Minibinder variants against cytidine deaminase

Target, a cytidine deaminase from the Terrabacteria group: MLGMVIDQASLSEIERLVLQHAGQAREHAYVPYSKFQVGAAVLAEDGQIYGGCNIENAAYGSTNCAERSALYHAVSRGMKPGTFRMLAVIGETERPITPCGACRQVIAELCPPEMPVILANLQGQVMRTTVSALLPGAFTSQALESGNRDEDHEPSSKDRMRSEGETL

Starting minibinder, 63 residues: GEEVERRLERFKREVERIAEEEGMPYRDAALKFIYELLNGMLLNEEFEYYVEELREFAREMDQ

This is the structural model for those sequences.
Amino acid sequence: MLGMVIDQASLSEIERLVLQHAGQAREHAYVPYSKFQVGAAVLAEDGQIYGGCNIENAAYGSTNCAERSALYHAVSRGMKPGTFRMLAVIGETERPITPCGACRQVIAELCPPEMPVILANLQGQVMRTTVSALLPGAFTSQALESGNRDEDHEPSSKDRMRSEGETL
Amino acid sequence: GEEVERRLERFKREVERIAEEEGMPYRDAALKFIYELLNGMLLNEEFEYYVEELREFAREMDQ
């Protein structure tokens, strides 16, 4: 667990407002395949809040998660990567939702490492964390290397052209 | 099919790993895994089958 679960009543005014926008965005999710609605919202440096929801697509690679939708929304409105102040993510989970791995990479690319991230469920529980705490490819580098010691690769220089994320 | 069931078993093991290693309820682990899976496969009737089965598996494990 990345942080302590607390009641949303203890959030600041701005934290609650960003979370409220995330919850509103969640209601628009298009999730005919998973039925799992997620919402997100990002606070930009201009004081505006940009929401996004997950939008599923049957075609491989075309689904967009809520976190990405919110960030892409903000960037498409002219907000600059690196200037975001806070992100909230909400879903119907027993504990505050955890962002997906692909979304963590996008968050890490577009957001300052110290930026607050508020994770929530629909039962009023939240968890405060930061972008850097979520960038866990590192927090569980053991998960990337867990027990897998057969990747002894002595690649020639051309073997480095292997595409990332080539398997699930 | 036989391949679908084999893949479902692998998915169940991943859900179990997430729940136990990250210390969360199986319901949450299943939803996290499903949310991840959206980026890695075609979202069709087979996917919908996995969603239903993984949610049921999680419910059983949380009892």
């Amino acid at each position: 667990m990345l942080g302590m679960v607390i009641d949303q009543a203890s959030l600041s005014e701005i934290e609650r407002l960003v979370l409220q926008h995330a919850g509103q965005a969640r209601e628009h999710a298009y999730v005919p395949y998973s039925k799992f609605q997620v919402g997100a919202a990002v606070l930009a440096e201009d004081g505006q809040i940009y929401g996004g929801c997950n939008i599923e697509n049957a075609a491989y690679g075309s689904t967009n998660c809520a976190e990405r939708s919110a960030l892409y929304h903000a960037v498409s409105r002219g907000m600059k990567p690196g200037t975001f102040r806070m992100l909230a993510v909400i879903g119907e989970t027993e504990r505050p939702i955890t962002p997906c791995g692909a979304c963590r990479q996008v968050i890490a690319e577009l957001c300052p490492p110290e930026m607050p991230v508020i994770l929530a469920n629909l039962q009023g529980q939240v968890m405060r964390t930061t972008v850097s705490a979520l960038l866990p490819g590192a927090f569980t580098s053991q998960a990337l290397e867990s027990g897998n010691r057969d990747e002894d690769h002595e690649p020639s220089s051309k073997d480095r052209m292997r595409s990332e994320g080539e398997t699930l | 099919g036989e391949e679908v069931e084999r893949r479902l078993e692998r998915f169940k093991r991943e859900v179990e790993r997430i729940a136990e290693e990250e210390g969360m309820p199986y319901r949450d682990a299943a939803l996290k895994f499903i949310y991840e899976l959206l980026n890695g496969m075609l979202l069709n009737e087979e996917f919908e089958y996995y969603v239903e089965e993984l949610r049921e598996f999680a419910r059983e494990m949380d009892q």

The site consisted mostly of target loops, around Y33–V38, N54–C65 and T93–A102, plus the helical residues A66–R68. The binder met it mainly with helix 2, the following loop and helix 3. All structures and binding outcomes here were predictions, with no experimental measurements behind them.

Edits name binder residues. Each mutant was made from, and compared with, the best design up to that point, called the reference.

1. L43->Y replaced a loop leucine that lay against target Y33, E56, N57 and A58 and shared a backbone hydrogen bond with A58. Carrying it, the modelled complex appeared less stable than the reference. The mutant could not be placed reliably, but the phenol ring may have been a poor fit for the space leucine filled.

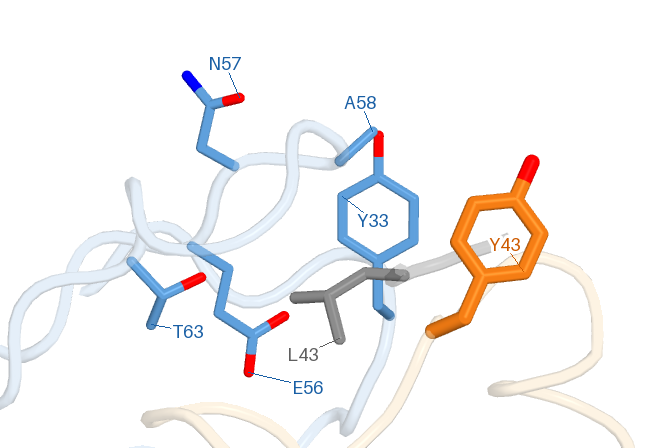
L43->Y laid onto the earlier pose near target Y33 and E56–A58, with the old side chain gray, the new one orange and target residues blue. In every panel, a dashed line is a polar contact in that particular model; the discussion ignores those that don't recur across predictions.

2. D28->N removed the charge from a helix 2 aspartate that touched target T93 and E94 and hydrogen-bonded to the backbone of E94 and R95. Predicted affinity was severely compromised. No dependable pose emerged. A carboxylate can accept hydrogen bonds from backbone NH groups through both oxygens, an arrangement the amide probably could not reproduce.

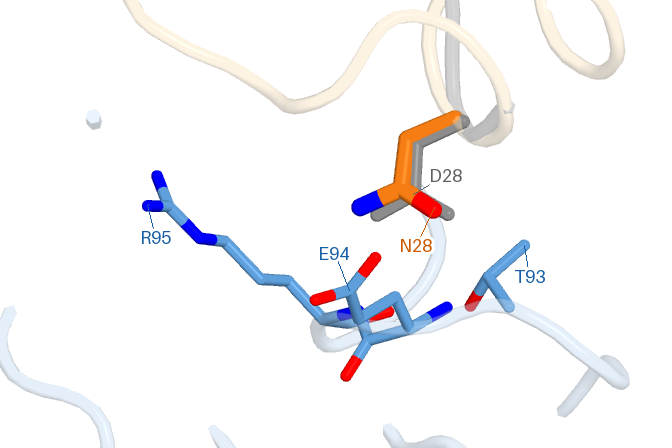
D28->N laid onto the earlier pose beside target T93, E94 and R95.

3. N39->L changed a helix 2 asparagine that hydrogen-bonded to target R68 and rested against A102. With it in place, the binder was predicted to underperform the reference by a wide margin. Its contacts were uncertain, though a nonpolar side chain plausibly sat badly in this polar spot.

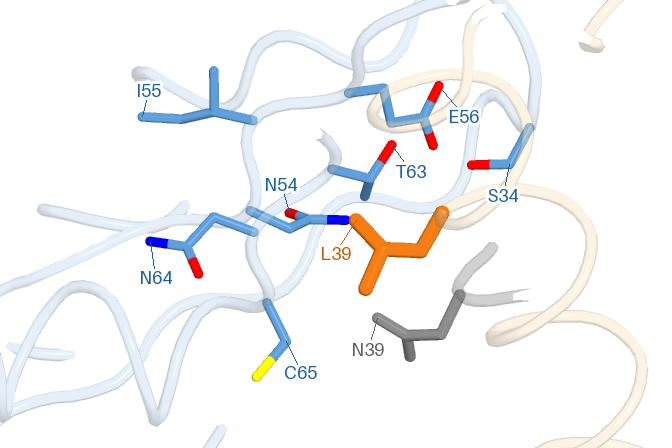
N39->L superimposed on the earlier pose among target S34, N54–E56 and T63–C65.

4. V51->H altered a helix 3 valine that leaned on target S34. Against the reference, computed binding came out worse. There was no trustworthy pose to inspect; the larger, more polar imidazole may have crowded the target loop.

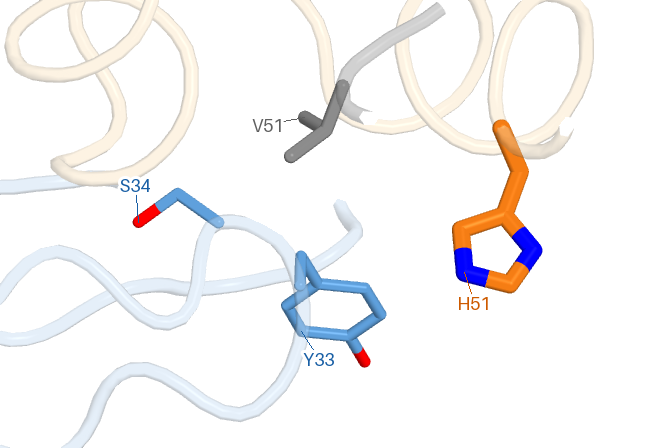
V51->H laid onto the earlier pose next to target Y33 and S34.

5. L31->W and L42->W enlarged two leucines, the first in helix 2 against target F36 and the second in the loop against target A59. The pair was expected to leave the binder less able to bind. Neither tryptophan could be located with confidence. Excess bulk was a reasonable explanation, but the loss could not be assigned to either edit.

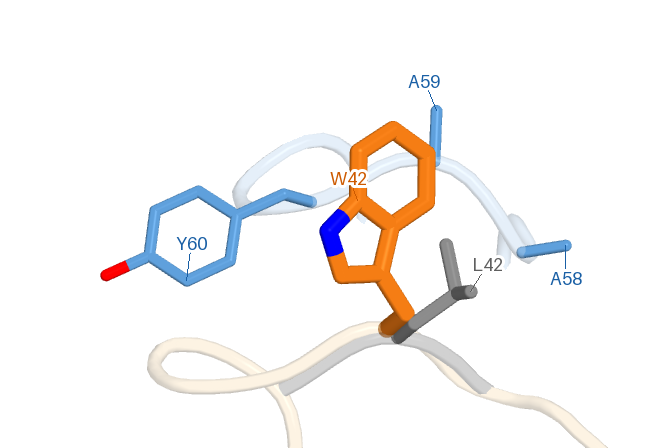
L42->W with target A58, A59 and Y60.

6. K32->N and E36->D shortened two helix 2 side chains. The lysine had been near the like-charged target R104, and the glutamate had touched target C100. The prediction was a better binder, and this mutant became the reference. Binder N32 contacted target T98 and hydrogen-bonded to its backbone, while binder D36 kept the C100 contact and bonded to the backbone of target G101. Reduced repulsion and the new bonds could both have helped; neither edit was tried alone.

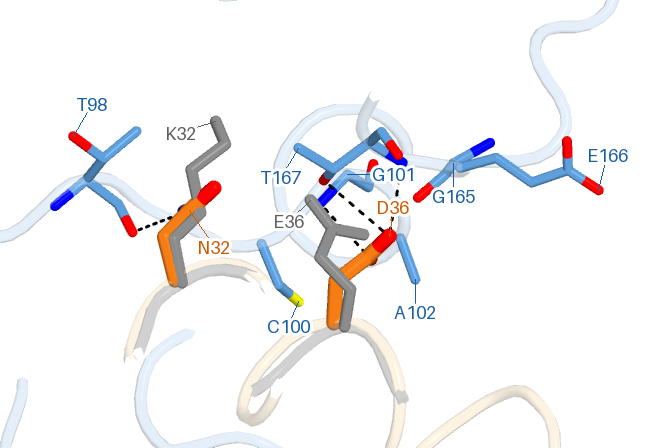
K32->N and E36->D with target T98 and C100–A102.

7. D28->T replaced the aspartate that held the backbone of target E94 and R95. Carrying threonine, the complex appeared far less stable than the reference in the prediction. No reliable structure resulted. Like asparagine, threonine is polar but neutral, which suggested that this target loop needed the carboxylate itself.

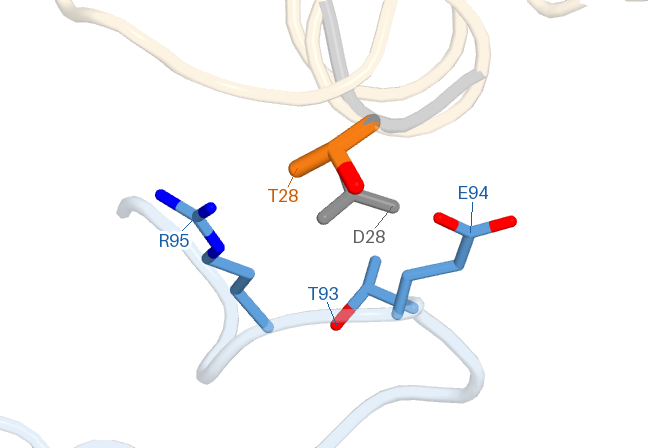
D28->T superimposed on the earlier pose beside target T93–R95.

8. L43->Y was made again, now alongside binder N32 and D36, with the leucine still nestled against target Y33 and E56–A58. Modelled affinity was heavily compromised. The pose was again unresolved, and the helix 2 edits had apparently done nothing to accommodate the ring.

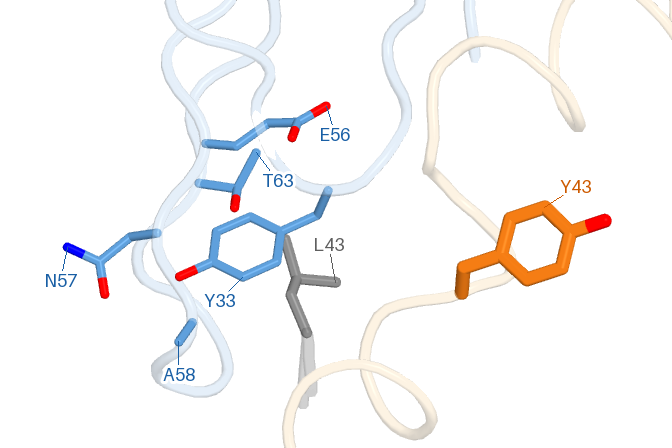
L43->Y laid onto the earlier pose among target Y33, E56–A58 and T63.

9. L42->P changed the loop leucine that, in the reference, touched target A59 and Y60. With proline in place, the binder was predicted to outperform the reference, and the edit was kept. The proline touched only target Y60, so added contact did not explain the gain. Its restricted backbone may have steadied the loop that presented binder L43.

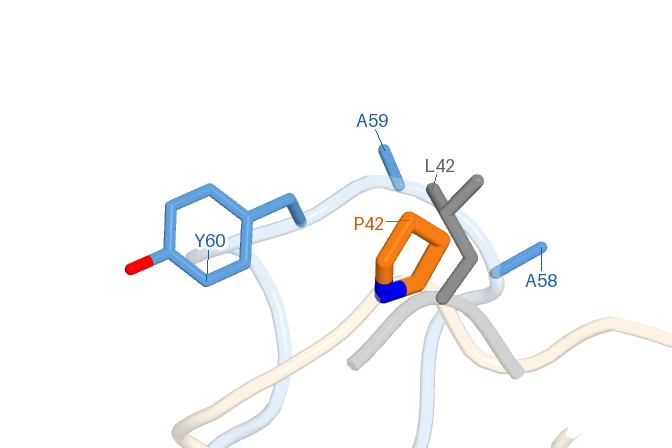
L42->P with target A58, A59 and Y60.

10. L43->K put a charged, flexible chain where leucine met target Y33 and E56–A58. Compared with the reference, computed binding was far worse. The lysine retained contact with target Y33 and A58, including the backbone bond, and added hydrogen bonds to target T63 and the N57 backbone. However, the binder shifted: its L38 gained contact with target S34, its F47 lost that contact, and its N39 lost target R68 and A102. The new bonds probably could not repay the lost packing and the cost of partly burying a charge.

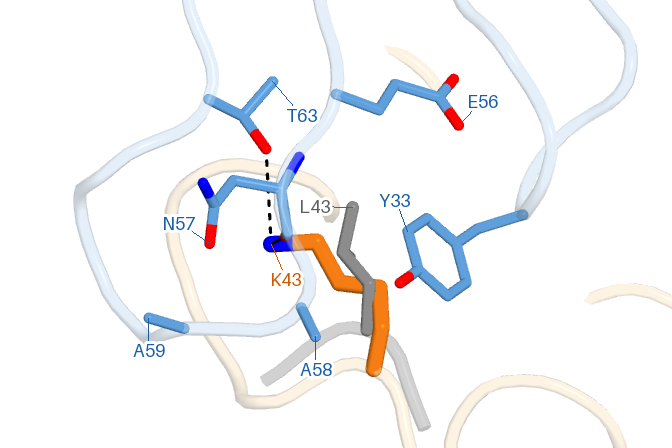
L43->K with target Y33, E56–A59 and T63.

11. Y35->M replaced a helix 2 tyrosine that lay among target F36, V38, N54, C65, E67 and C100, hydrogen-bonding to E67 and the A66 backbone. The edit was expected to leave the binder less able to bind. Methionine reached only target F36 and C100. Binder N32 gained a hydrogen bond to target T98, but binder N39 lost target R68 and A102, and binder V51 lost target S34. The pocket seemed to favor a ring to fill it and a hydroxyl to satisfy its polar groups.

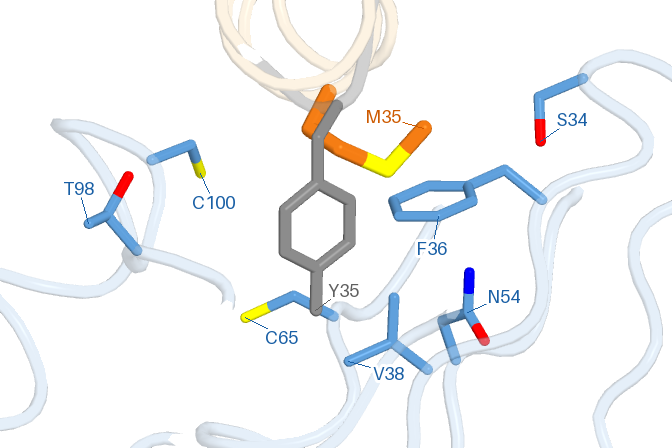
Y35->M with target F36, V38, N54, C65 and C100.

12. L43->I swapped the leucine beside target Y33 and E56–A58 for its isomer. The prediction was a much worse binder. No pose could be trusted. Because size and hydrophobicity were nearly unchanged, branching next to the backbone may have spoiled the fit or the loop conformation.

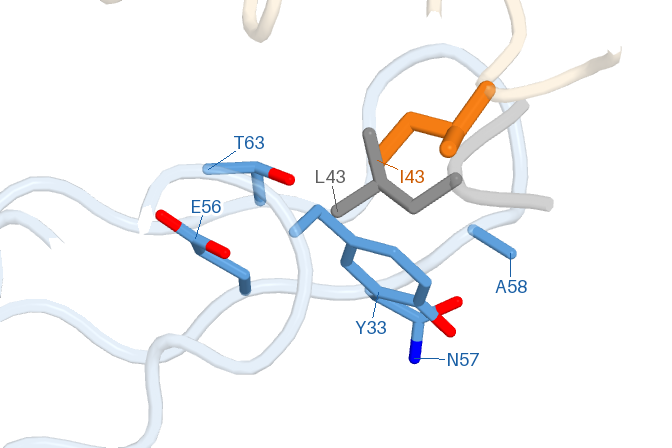
L43->I laid onto the earlier pose near target Y33, E56–A58 and T63.

13. L43->F set a nonpolar ring in place of the same leucine, against target Y33 and E56–A58. Carrying it, the modelled complex appeared much less stable than the reference. Its geometry remained uncertain. Taken with tyrosine, lysine and isoleucine, the result pointed to a need for leucine's particular shape.

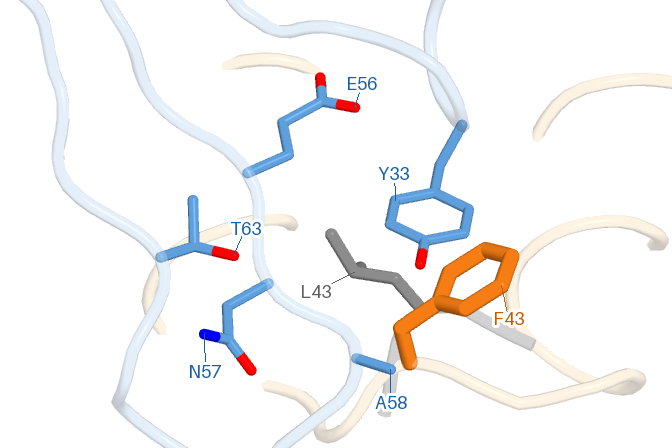
L43->F superimposed on the earlier pose near target Y33, E56–A58 and T63.

14. L38->P changed a leucine late in helix 2 that contacted target E56 and T63. Predicted affinity improved, and the mutant became the reference. Proline kept only the contact with target T63, so the contacts did not account for the result. Proline usually disrupts helices, but near this helix's end it may have favored the turn into the loop.

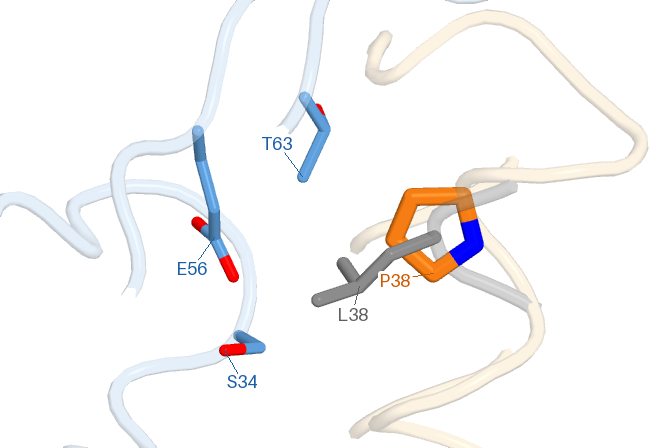
L38->P with target S34, E56 and T63.

15. G40->Q added a side chain to a helix 2 position that only grazed target Y60. With it in place, the binder was computed to outperform the reference, and the edit was carried forward. Glutamine likewise made only marginal contact with target Y60. The benefit may have arisen within the binder, since glutamine favors a helix more than glycine does.

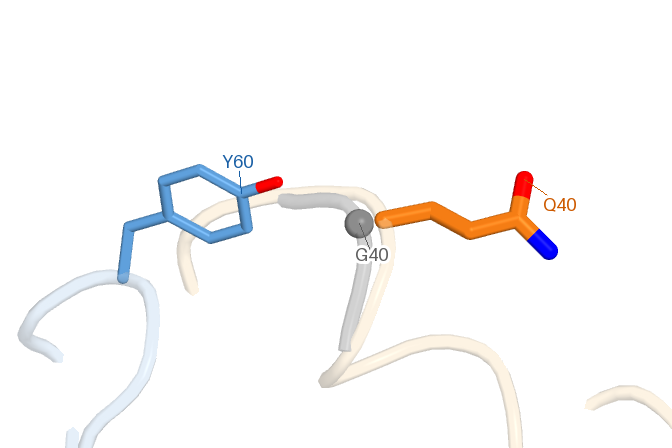
G40->Q with target Y60.

16. D36->N neutralized the helix 2 aspartate, which by then hydrogen-bonded to the backbone of target A102. Predicted binding was about equivalent to that of the reference, which was retained. Asparagine touched target C100 and bonded to the backbone of G101 and A102. Meanwhile binder N32 lost its bond to the target P99 backbone, and binder N39 its bond to target R68. The gains and losses may have cancelled, and the charge seemed dispensable here.

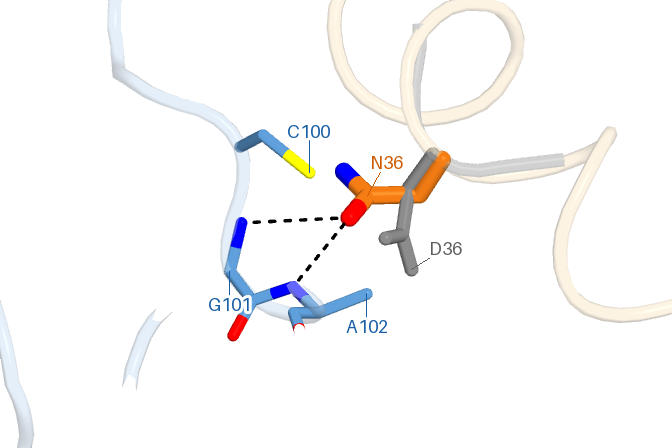
D36->N with target C100, G101 and A102.

The best design carried K32->N, E36->D, L38->P, G40->Q and L42->P. Its interface was modelled with confidence, and it was predicted to bind far better than the start.

Final sequence: GEEVERRLERFKREVERIAEEEGMPYRDAALNFIYDLPNQMPLNEEFEYYVEELREFAREMDQ

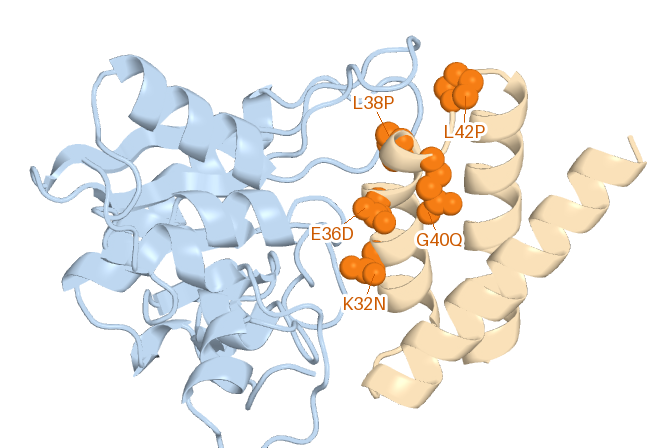
The whole final complex, with the target pale blue, the binder pale orange and the side chains that differ from the start as orange spheres.

The predictions favored a binder built on D28, Y35, N39 and L43. These supplied, in order, a carboxylate for the target E94–R95 backbone, a hydroxyl-bearing ring for the pocket at target A66 and E67, a small amide near target R68, and leucine's shape against target Y33 and E56–A58. Along target T98–A102, they favored short polar side chains at binder positions 32 and 36, introduced as a pair, with aspartate or asparagine serving about equally at 36. They also favored proline at binder positions 38 and 42 and glutamine at 40, possibly for their effect on the binder's own conformation.

On the binder side, the predictions argued against neutral substitutes for D28, methionine at 35, leucine at 39, histidine at 51, paired tryptophans at 31 and 42, and aromatic rings, lysine or even isoleucine at 43.